A nanobody for an SprT-like protein

An aspartate on a strand of the target, an SprT-like family protein from Pseudomonadota, marks where two of the nanobody's loops meet its surface. Nearby lie a target loop and a helix bearing aromatic and basic side chains. All structures and binding changes here are a computational model's predictions, not observations.

Target: MKKKKIVKDSYIVRTKKRILRDTIETEKKYTTNFKDIRNYFKIFNKSLFNNKLNPFNDVMIKRIVRGSGQCVEYISYRKGTNKFVLEMMPKYKNKMEFLNTLSHEMVHLWQQTIKKDTGNHNKLFFSFRNKFKRLNLKLSY

Starting nanobody: QVQLQESGGGLVQAGGSLRLSCAASGNTYNIGEMGWYRQAPGKEREFVAAINPLEWTFYADSVKGRFTISRDNAKNTVYLQMNSLKPEDTAVYYCASGFGLYWGQGTQVTVSS

A model of the two together, with the target as the first chain:
Amino acid sequence: MKKKKIVKDSYIVRTKKRILRDTIETEKKYTTNFKDIRNYFKIFNKSLFNNKLNPFNDVMIKRIVRGSGQCVEYISYRKGTNKFVLEMMPKYKNKMEFLNTLSHEMVHLWQQTIKKDTGNHNKLFFSFRNKFKRLNLKLSY
Amino acid sequence: QVQLQESGGGLVQAGGSLRLSCAASGNTYNIGEMGWYRQAPGKEREFVAAINPLEWTFYADSVKGRFTISRDNAKNTVYLQMNSLKPEDTAVYYCASGFGLYWGQGTQVTVSS
């Protein structure tokens, strides 16, 4: 990595500015699309997870009975290899809700794949709260 | 209600290349991950490669660096470019979706020494 600290700090500042710009329309409904999921996953992986988060195996845009998004674990009995699927709603109240939801589900992916934790809304999950605030993101239940 | 149709299989000499295609039809509006599995005679079907709607790719260790998966979302079609083929790659190659929820009929790939 080049000047690790200087580049990281400037990236966080630029990322926060991008999020503020992208979410300025608080009353405009947002329609979920794969391009934005791909782009913001890359941005959040770098800014929140130091690029260490493995990709979701699949991504689905579908109506969700409870909540606004899910990180679903599929257990593979044959090889013991689990698969992780991101589920996102087709629409959100605004783009900020979409971004908060996506980043929220990425913390669950981190819990389950890197920390090998239960994926609950526990102390480990909320350890990301300060990192979220630095980017103008909200981490909640 | 998804139909998967493979094409591009055949006979090729070791070191050669083949490109497989898999076209999805039917109820494809929310088709997700698509990929390839293979089965040699007397062996279990094994994972080869997969690609999801974000164009993220996944490969079995045995094919990394030699095979490349890609997709054309407008055509609901997935491609497997197979380079530096070995006799060990000889198998029936199956297109699959949904981690094996839907399967094609398979296409034979035979690599001669």
């Amino acid at each position: 990595m080049k000047k690790k600290k200087i580049v990281k700090d400037s990236y966080i500042v630029r990322t926060k500015k991008r999020i503020l710009r992208d979410t300025i329309e608080t009353e405009k409904k947002y329609t979920t699309n794969f391009k934005d999921i791909r782009n913001y996953f890359k941005i959040f992986n770098k800014s929140l997870f130091n690029n260490k988060l493995n990709p979701f195996n699949d991504v689905m845009i579908k109506r969700i009975v409870r909540g606004s998004g899910q990180c679903v674990e599929y257990i593979s009995y044959r090889k013991g290899t689990n698969k992780f699927v991101l589920e996102m709603m087709p629409k959100y109240k605004n783009k900020m809700e979409f971004l908060n939801t996506l980043s929220h589900e990425m913390v669950h992916l981190w819990q389950q794949t890197i920390k090998k934790d239960t994926g609950n809304h526990n102390k480990l999950f909320f350890s990301f709260r300060n990192k979220f605030k630095r980017l103008n993101l909200k981490l909640s239940y | 209600q998804v139909q998967l149709q493979e094409s591009g299989g055949g006979l090729v000499q070791a070191g050669g290349s083949l490109r497989l295609s898999c076209a999805a039809s039917g109820n494809t509006y929310n088709i997700g991950e698509m990929g390839w599995y293979r089965q040699a005679p007397g062996k279990e079907r094994e994972f080869v490669a997969a690609i999801n709607p974000l164009e993220w790719t996944f490969y079995a260790d045995s094919v990394k660096g030699r095979f490349t998966i890609s997709r054309d979302n407008a055509k609901n079609t997935v491609y497997l470019q197979m380079n530096s083929l070995k006799p060990e790659d000889t198998a029936v190659y199956y297109c699959a979706s949904g981690f094996g929820l839907y399967w094609g009929q398979g296409t034979q790939v035979t690599v001669s020494s």

Numbering is sequential along each chain. Initially, the binder's CDR2 covers the target's helix (F34 to K42) and loop (P55 to N57), while binder E33 in CDR1 and F99 in CDR3 meet the aspartate, D58. Each round edits the working design, the best so far.

Round 1. Problem: What does W56F do in the binder's CDR2? Solution: It brings a predicted gain and enters the working design. Tryptophan lies against target F41, P55 and F56; phenylalanine keeps F41 and P55 but trades target F56 for R38 and K42. Binder E55 gains a salt bridge to target R38, while binder N52 loses its hydrogen bond to the target's N57 backbone. The smaller ring may fit better along the helix.

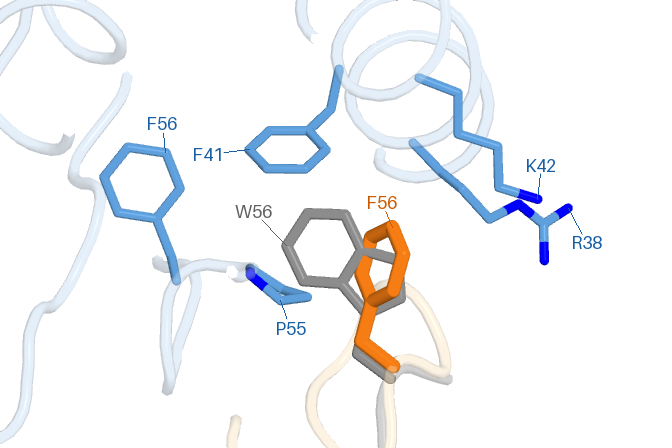
W56F near target R38, F41, K42 and P55, with the old side chain gray, the new one orange and target residues blue. Only one of the repeated predictions is pictured each time, with dashes for its possible hydrogen bonds; only those that persist from model to model count as bonds in the text.

Round 2. Problem: How does N52R+F56W fare in CDR2? Solution: A large loss is predicted. No reliable bound arrangement emerges to replace N52's hydrogen bond to the target's F56 backbone. Since the starting design docks with tryptophan at 56, the likelier cause is arginine, perhaps too long for the space.

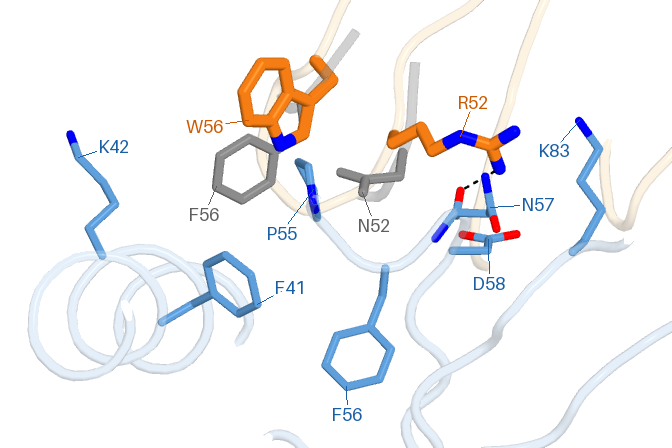
N52R+F56W near target F41, P55, F56 and N57.

Round 3. Problem: What follows from F99I in CDR3? Solution: The variant is predicted to bind more weakly. Isoleucine keeps target K83 and V85 and reaches Y74, but gives up N57 and D58. Binder E33 gains a salt bridge to target K83. A branched side chain may span this patch less well than a flat ring.

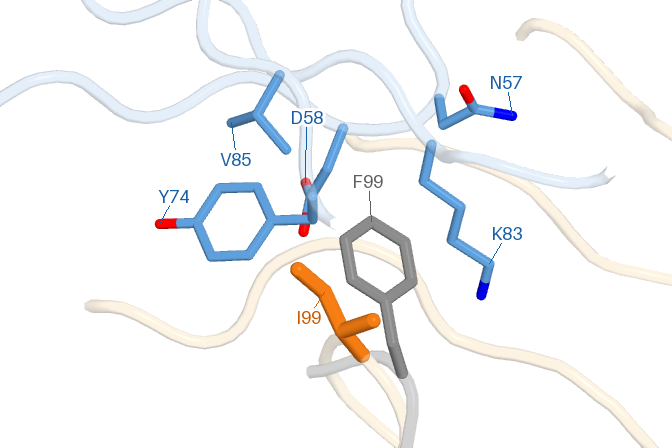
F99I among target N57, D58, Y74, K83 and V85.

Round 4. Problem: What comes of L54Y+F56W in CDR2? Solution: The pair is predicted to be very harmful, and its placement is uncertain. Binder L54 normally nestles among target F34, I37, R38 and V59. With W56 tolerated at the start, the tyrosine is suspect, possibly overfilling this largely hydrophobic pocket.

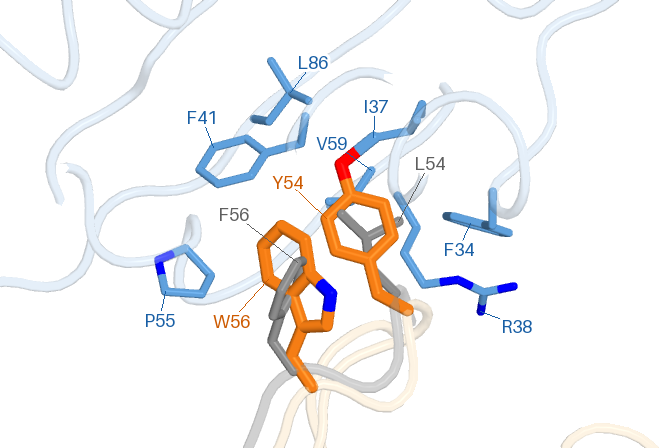
L54Y+F56W near target F34, I37, R38, F41 and V59.

Round 5. Problem: How do the neighboring CDR2 edits N52Q+P53V fare? Solution: Binding is predicted to be far weaker, with no dependable docking. Glutamine lengthens the side chain that bonds to the target's backbone, and valine replaces the rigid proline resting on target F34. Either could upset the loop's fit.

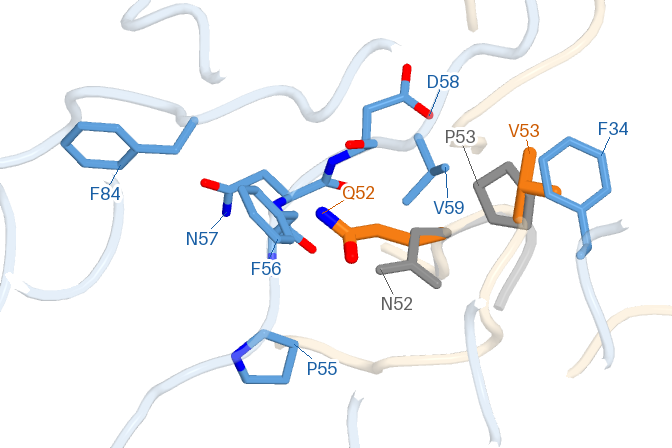
N52Q+P53V laid onto the earlier design's pose, near target F34, F56 and N57.

Round 6. Problem: What happens with E33P+T57A, in CDR1 and CDR2? Solution: The result is a predicted loss. Proline still touches target D58, but the backbone hydrogen bond disappears, plausibly because proline has no amide hydrogen. Binder position 57 has no lasting target contact either way, though its edit may contribute.

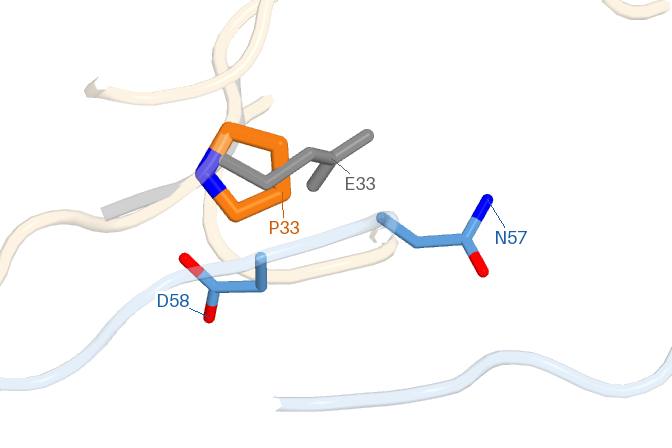
E33P beside target N57 and D58.

Round 7. Problem: What does L101D do in CDR3? Solution: It is predicted to be harmful. Neither leucine nor aspartate holds a contact with the target, and binder F99 merely adds one with target Y74. The contacts do not explain the result.

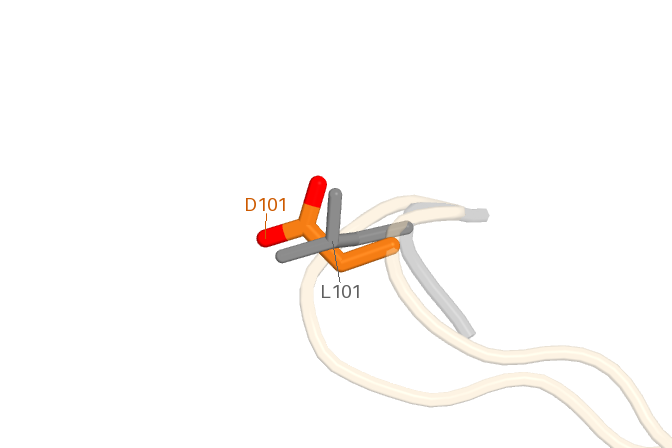
L101D, with no target residue close enough to draw.

Round 8. Problem: What is the effect of E33S in CDR1? Solution: It is predicted to be harmless, without a gain, so E33 stays. Serine keeps the backbone bond and packing with target D58, adding hydrogen bonds to D58 and the N57 backbone. Binder L54 also gains a backbone bond to target R38. Such polar additions may only replace bonds to water.

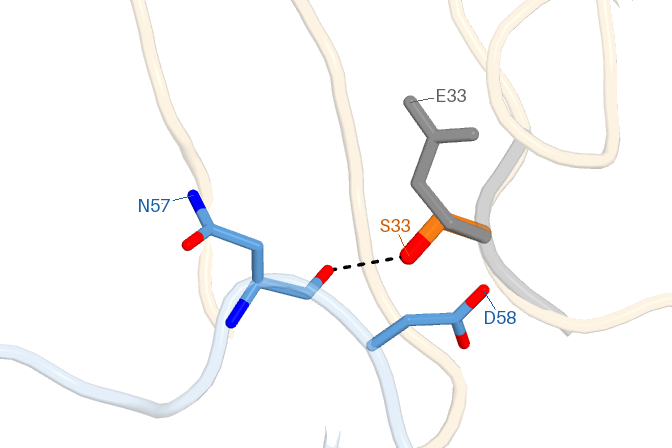
E33S beside target N57 and D58.

Round 9. Problem: What about E33R+F99N, in CDR1 and CDR3? Solution: Predicted binding is about unchanged, and neither edit is kept. Arginine preserves the hold on target D58 and hydrogen-bonds to target N82, while binder L54 again bonds to target R38. Asparagine loses the ring's contacts with target N57, D58, K83 and V85. The changes may offset each other, but the ring is evidently dispensable here.

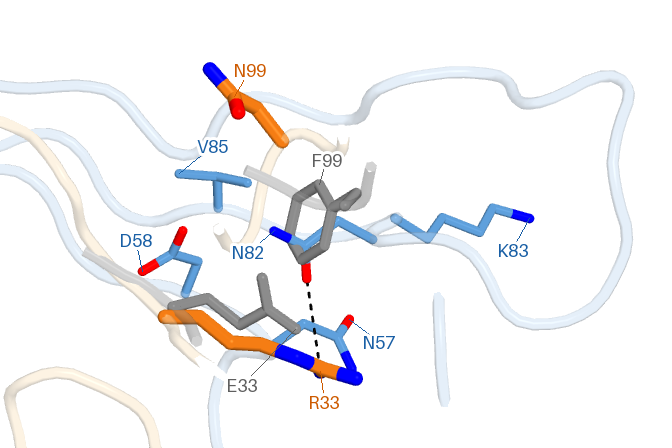
E33R+F99N near target N57, D58, N82, K83 and V85.

Round 10. Problem: What results from N52T+P53W in CDR2? Solution: The predicted loss is large, and the complex cannot be placed with confidence. Threonine may fall short of the target's F56 backbone, or tryptophan may crowd target F34, where proline sits. The two effects cannot be separated.

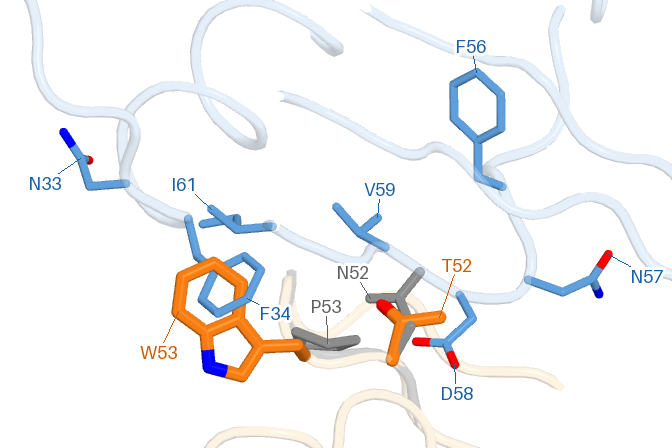
N52T+P53W laid onto the earlier design's pose, near target F34, F56 and N57.

Round 11. Problem: How does F56L+F99Q, in CDR2 and CDR3, compare? Solution: It is predicted to bind much more weakly, without a trustworthy pose. The binder loses one ring against target F41 and K42 and another against K83 and V85. Round 9 tolerates an amide at 99, which hints at F56L, but neither edit is tested alone.

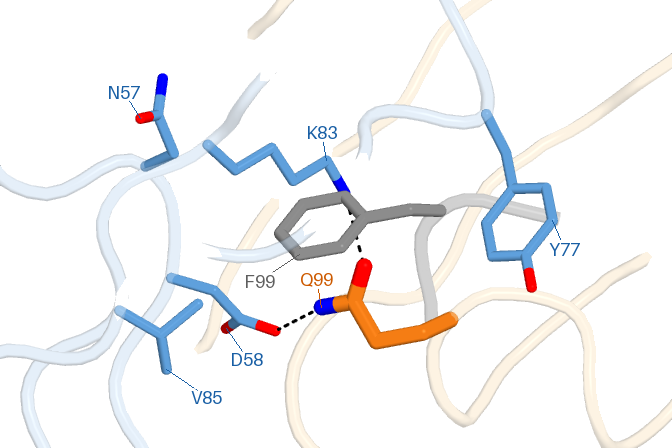
F99Q near target N57, D58, K83 and V85.

Round 12. Problem: What does N52Y+L54E do in CDR2? Solution: A large predicted loss follows, again with no settled placement. Tyrosine puts bulk where asparagine bonds to the target's backbone, and glutamate puts charge where leucine meets target F34, I37 and V59. Either could be costly, even with target R38 nearby.

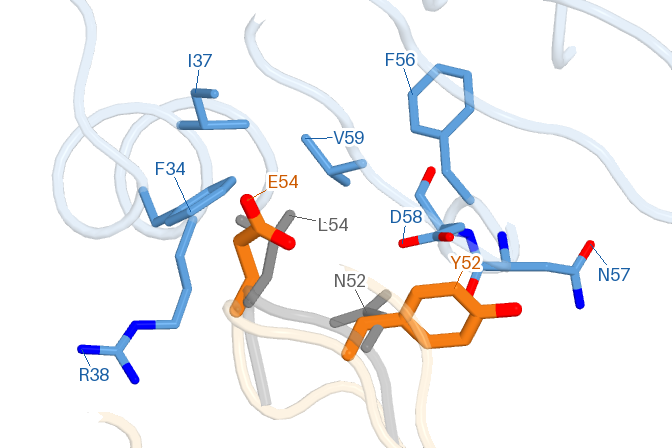
N52Y+L54E laid onto the earlier design's pose, near target F34, I37, R38, F56 and V59.

Round 13. Problem: What comes of Y29D+N30G in CDR1? Solution: The pair is predicted to be helpful and joins the working design. Binder Y29 and N30 only graze target I61 and M60, respectively, and their replacements make no lasting contact. Contacts leave the gain unexplained, though added flexibility or negative charge near a lysine-rich target might matter.

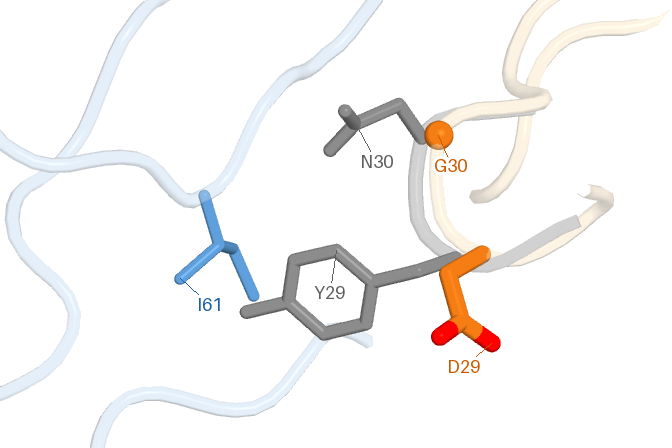
Y29D+N30G near target I61.

Round 14. Problem: How does G98R+L101K fare in CDR3? Solution: The variant is predicted to bind more tightly, and both edits are carried forward. Where glycine has no steady contact, arginine brushes target D58 and M60; binder position 101 stays clear of the target. Positive charge near D58 may help, consistent with L101D's predicted loss, but neither edit can claim the credit.

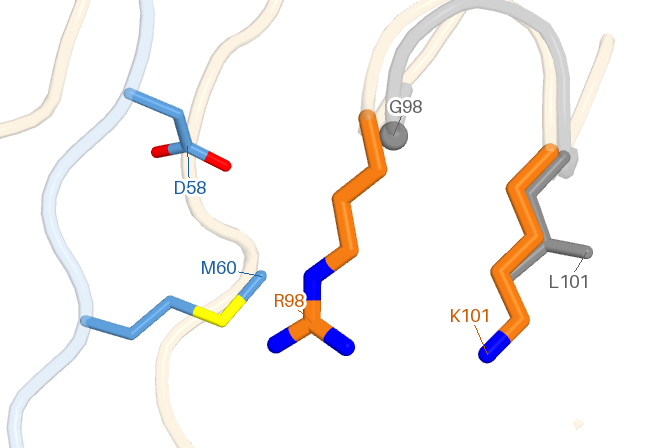
G98R+L101K near target D58 and M60.

Round 15. Problem: What does T28I do in CDR1? Solution: It is predicted to be harmless but no improvement, so T28 stays. Neither side chain engages the target, which probably explains the indifference.

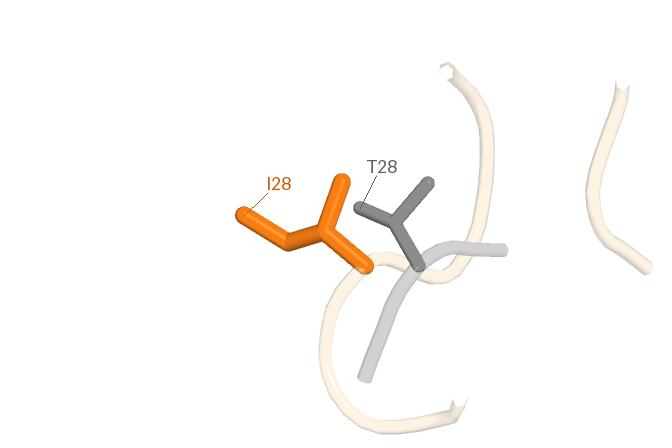
T28I, with no target residue close enough to draw.

Round 16. Problem: What follows from E33A in CDR1? Solution: Predicted binding stays about level, and the working design stands. Alanine retains the backbone bond and packing with target D58, although binder F99 loses touch with target D58 and V85. As with serine and arginine, the backbone seems to matter more than the side chain.

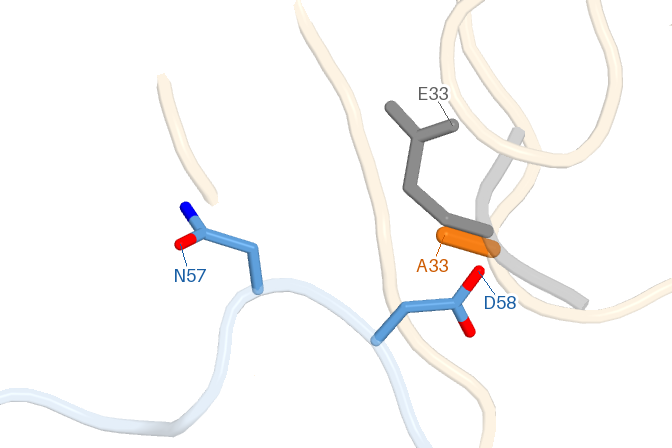
E33A beside target N57 and D58.

The best design carries Y29D+N30G+W56F+G98R+L101K. It is predicted to bind far more tightly than the start, with a confidently modelled interface.

Final nanobody: QVQLQESGGGLVQAGGSLRLSCAASGNTDGIGEMGWYRQAPGKEREFVAAINPLEFTFYADSVKGRFTISRDNAKNTVYLQMNSLKPEDTAVYYCASRFGKYWGQGTQVTVSS

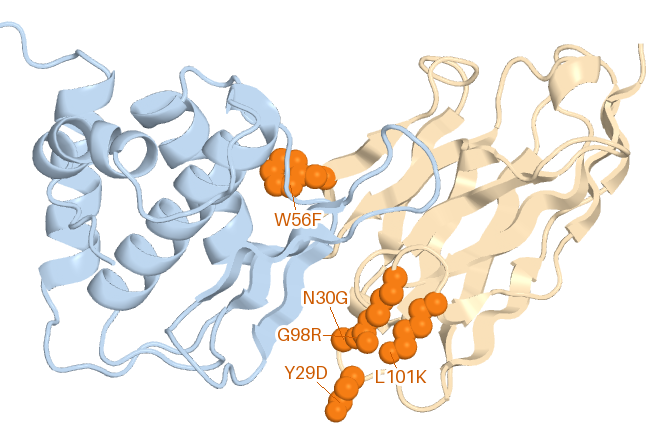
The final complex, target pale blue and binder pale orange, with side chains that differ from the start as orange spheres.

The predictions favor a binder whose CDR2 carries the interface: N52 bonded to the target's F56 backbone, P53 on target F34, and L54 among target F34, I37, R38 and V59. At binder position 56, phenylalanine is preferred to tryptophan against target F41, K42 and P55, while binder F58, never edited, covers target P55 and N57. Every variant changing 52, 53 or 54 brings a large predicted loss, though always in a paired edit, so bulk or charge there looks risky.

Around target D58, the predictions favor a backbone hydrogen bond from binder position 33, which accepts small or charged side chains but apparently not proline. At binder 99, phenylalanine is preferred to isoleucine, although asparagine is tolerated alongside R33. At the binder's edges, D29 with G30 and R98 with K101 are favored as pairs, and aspartate at 101 is best avoided.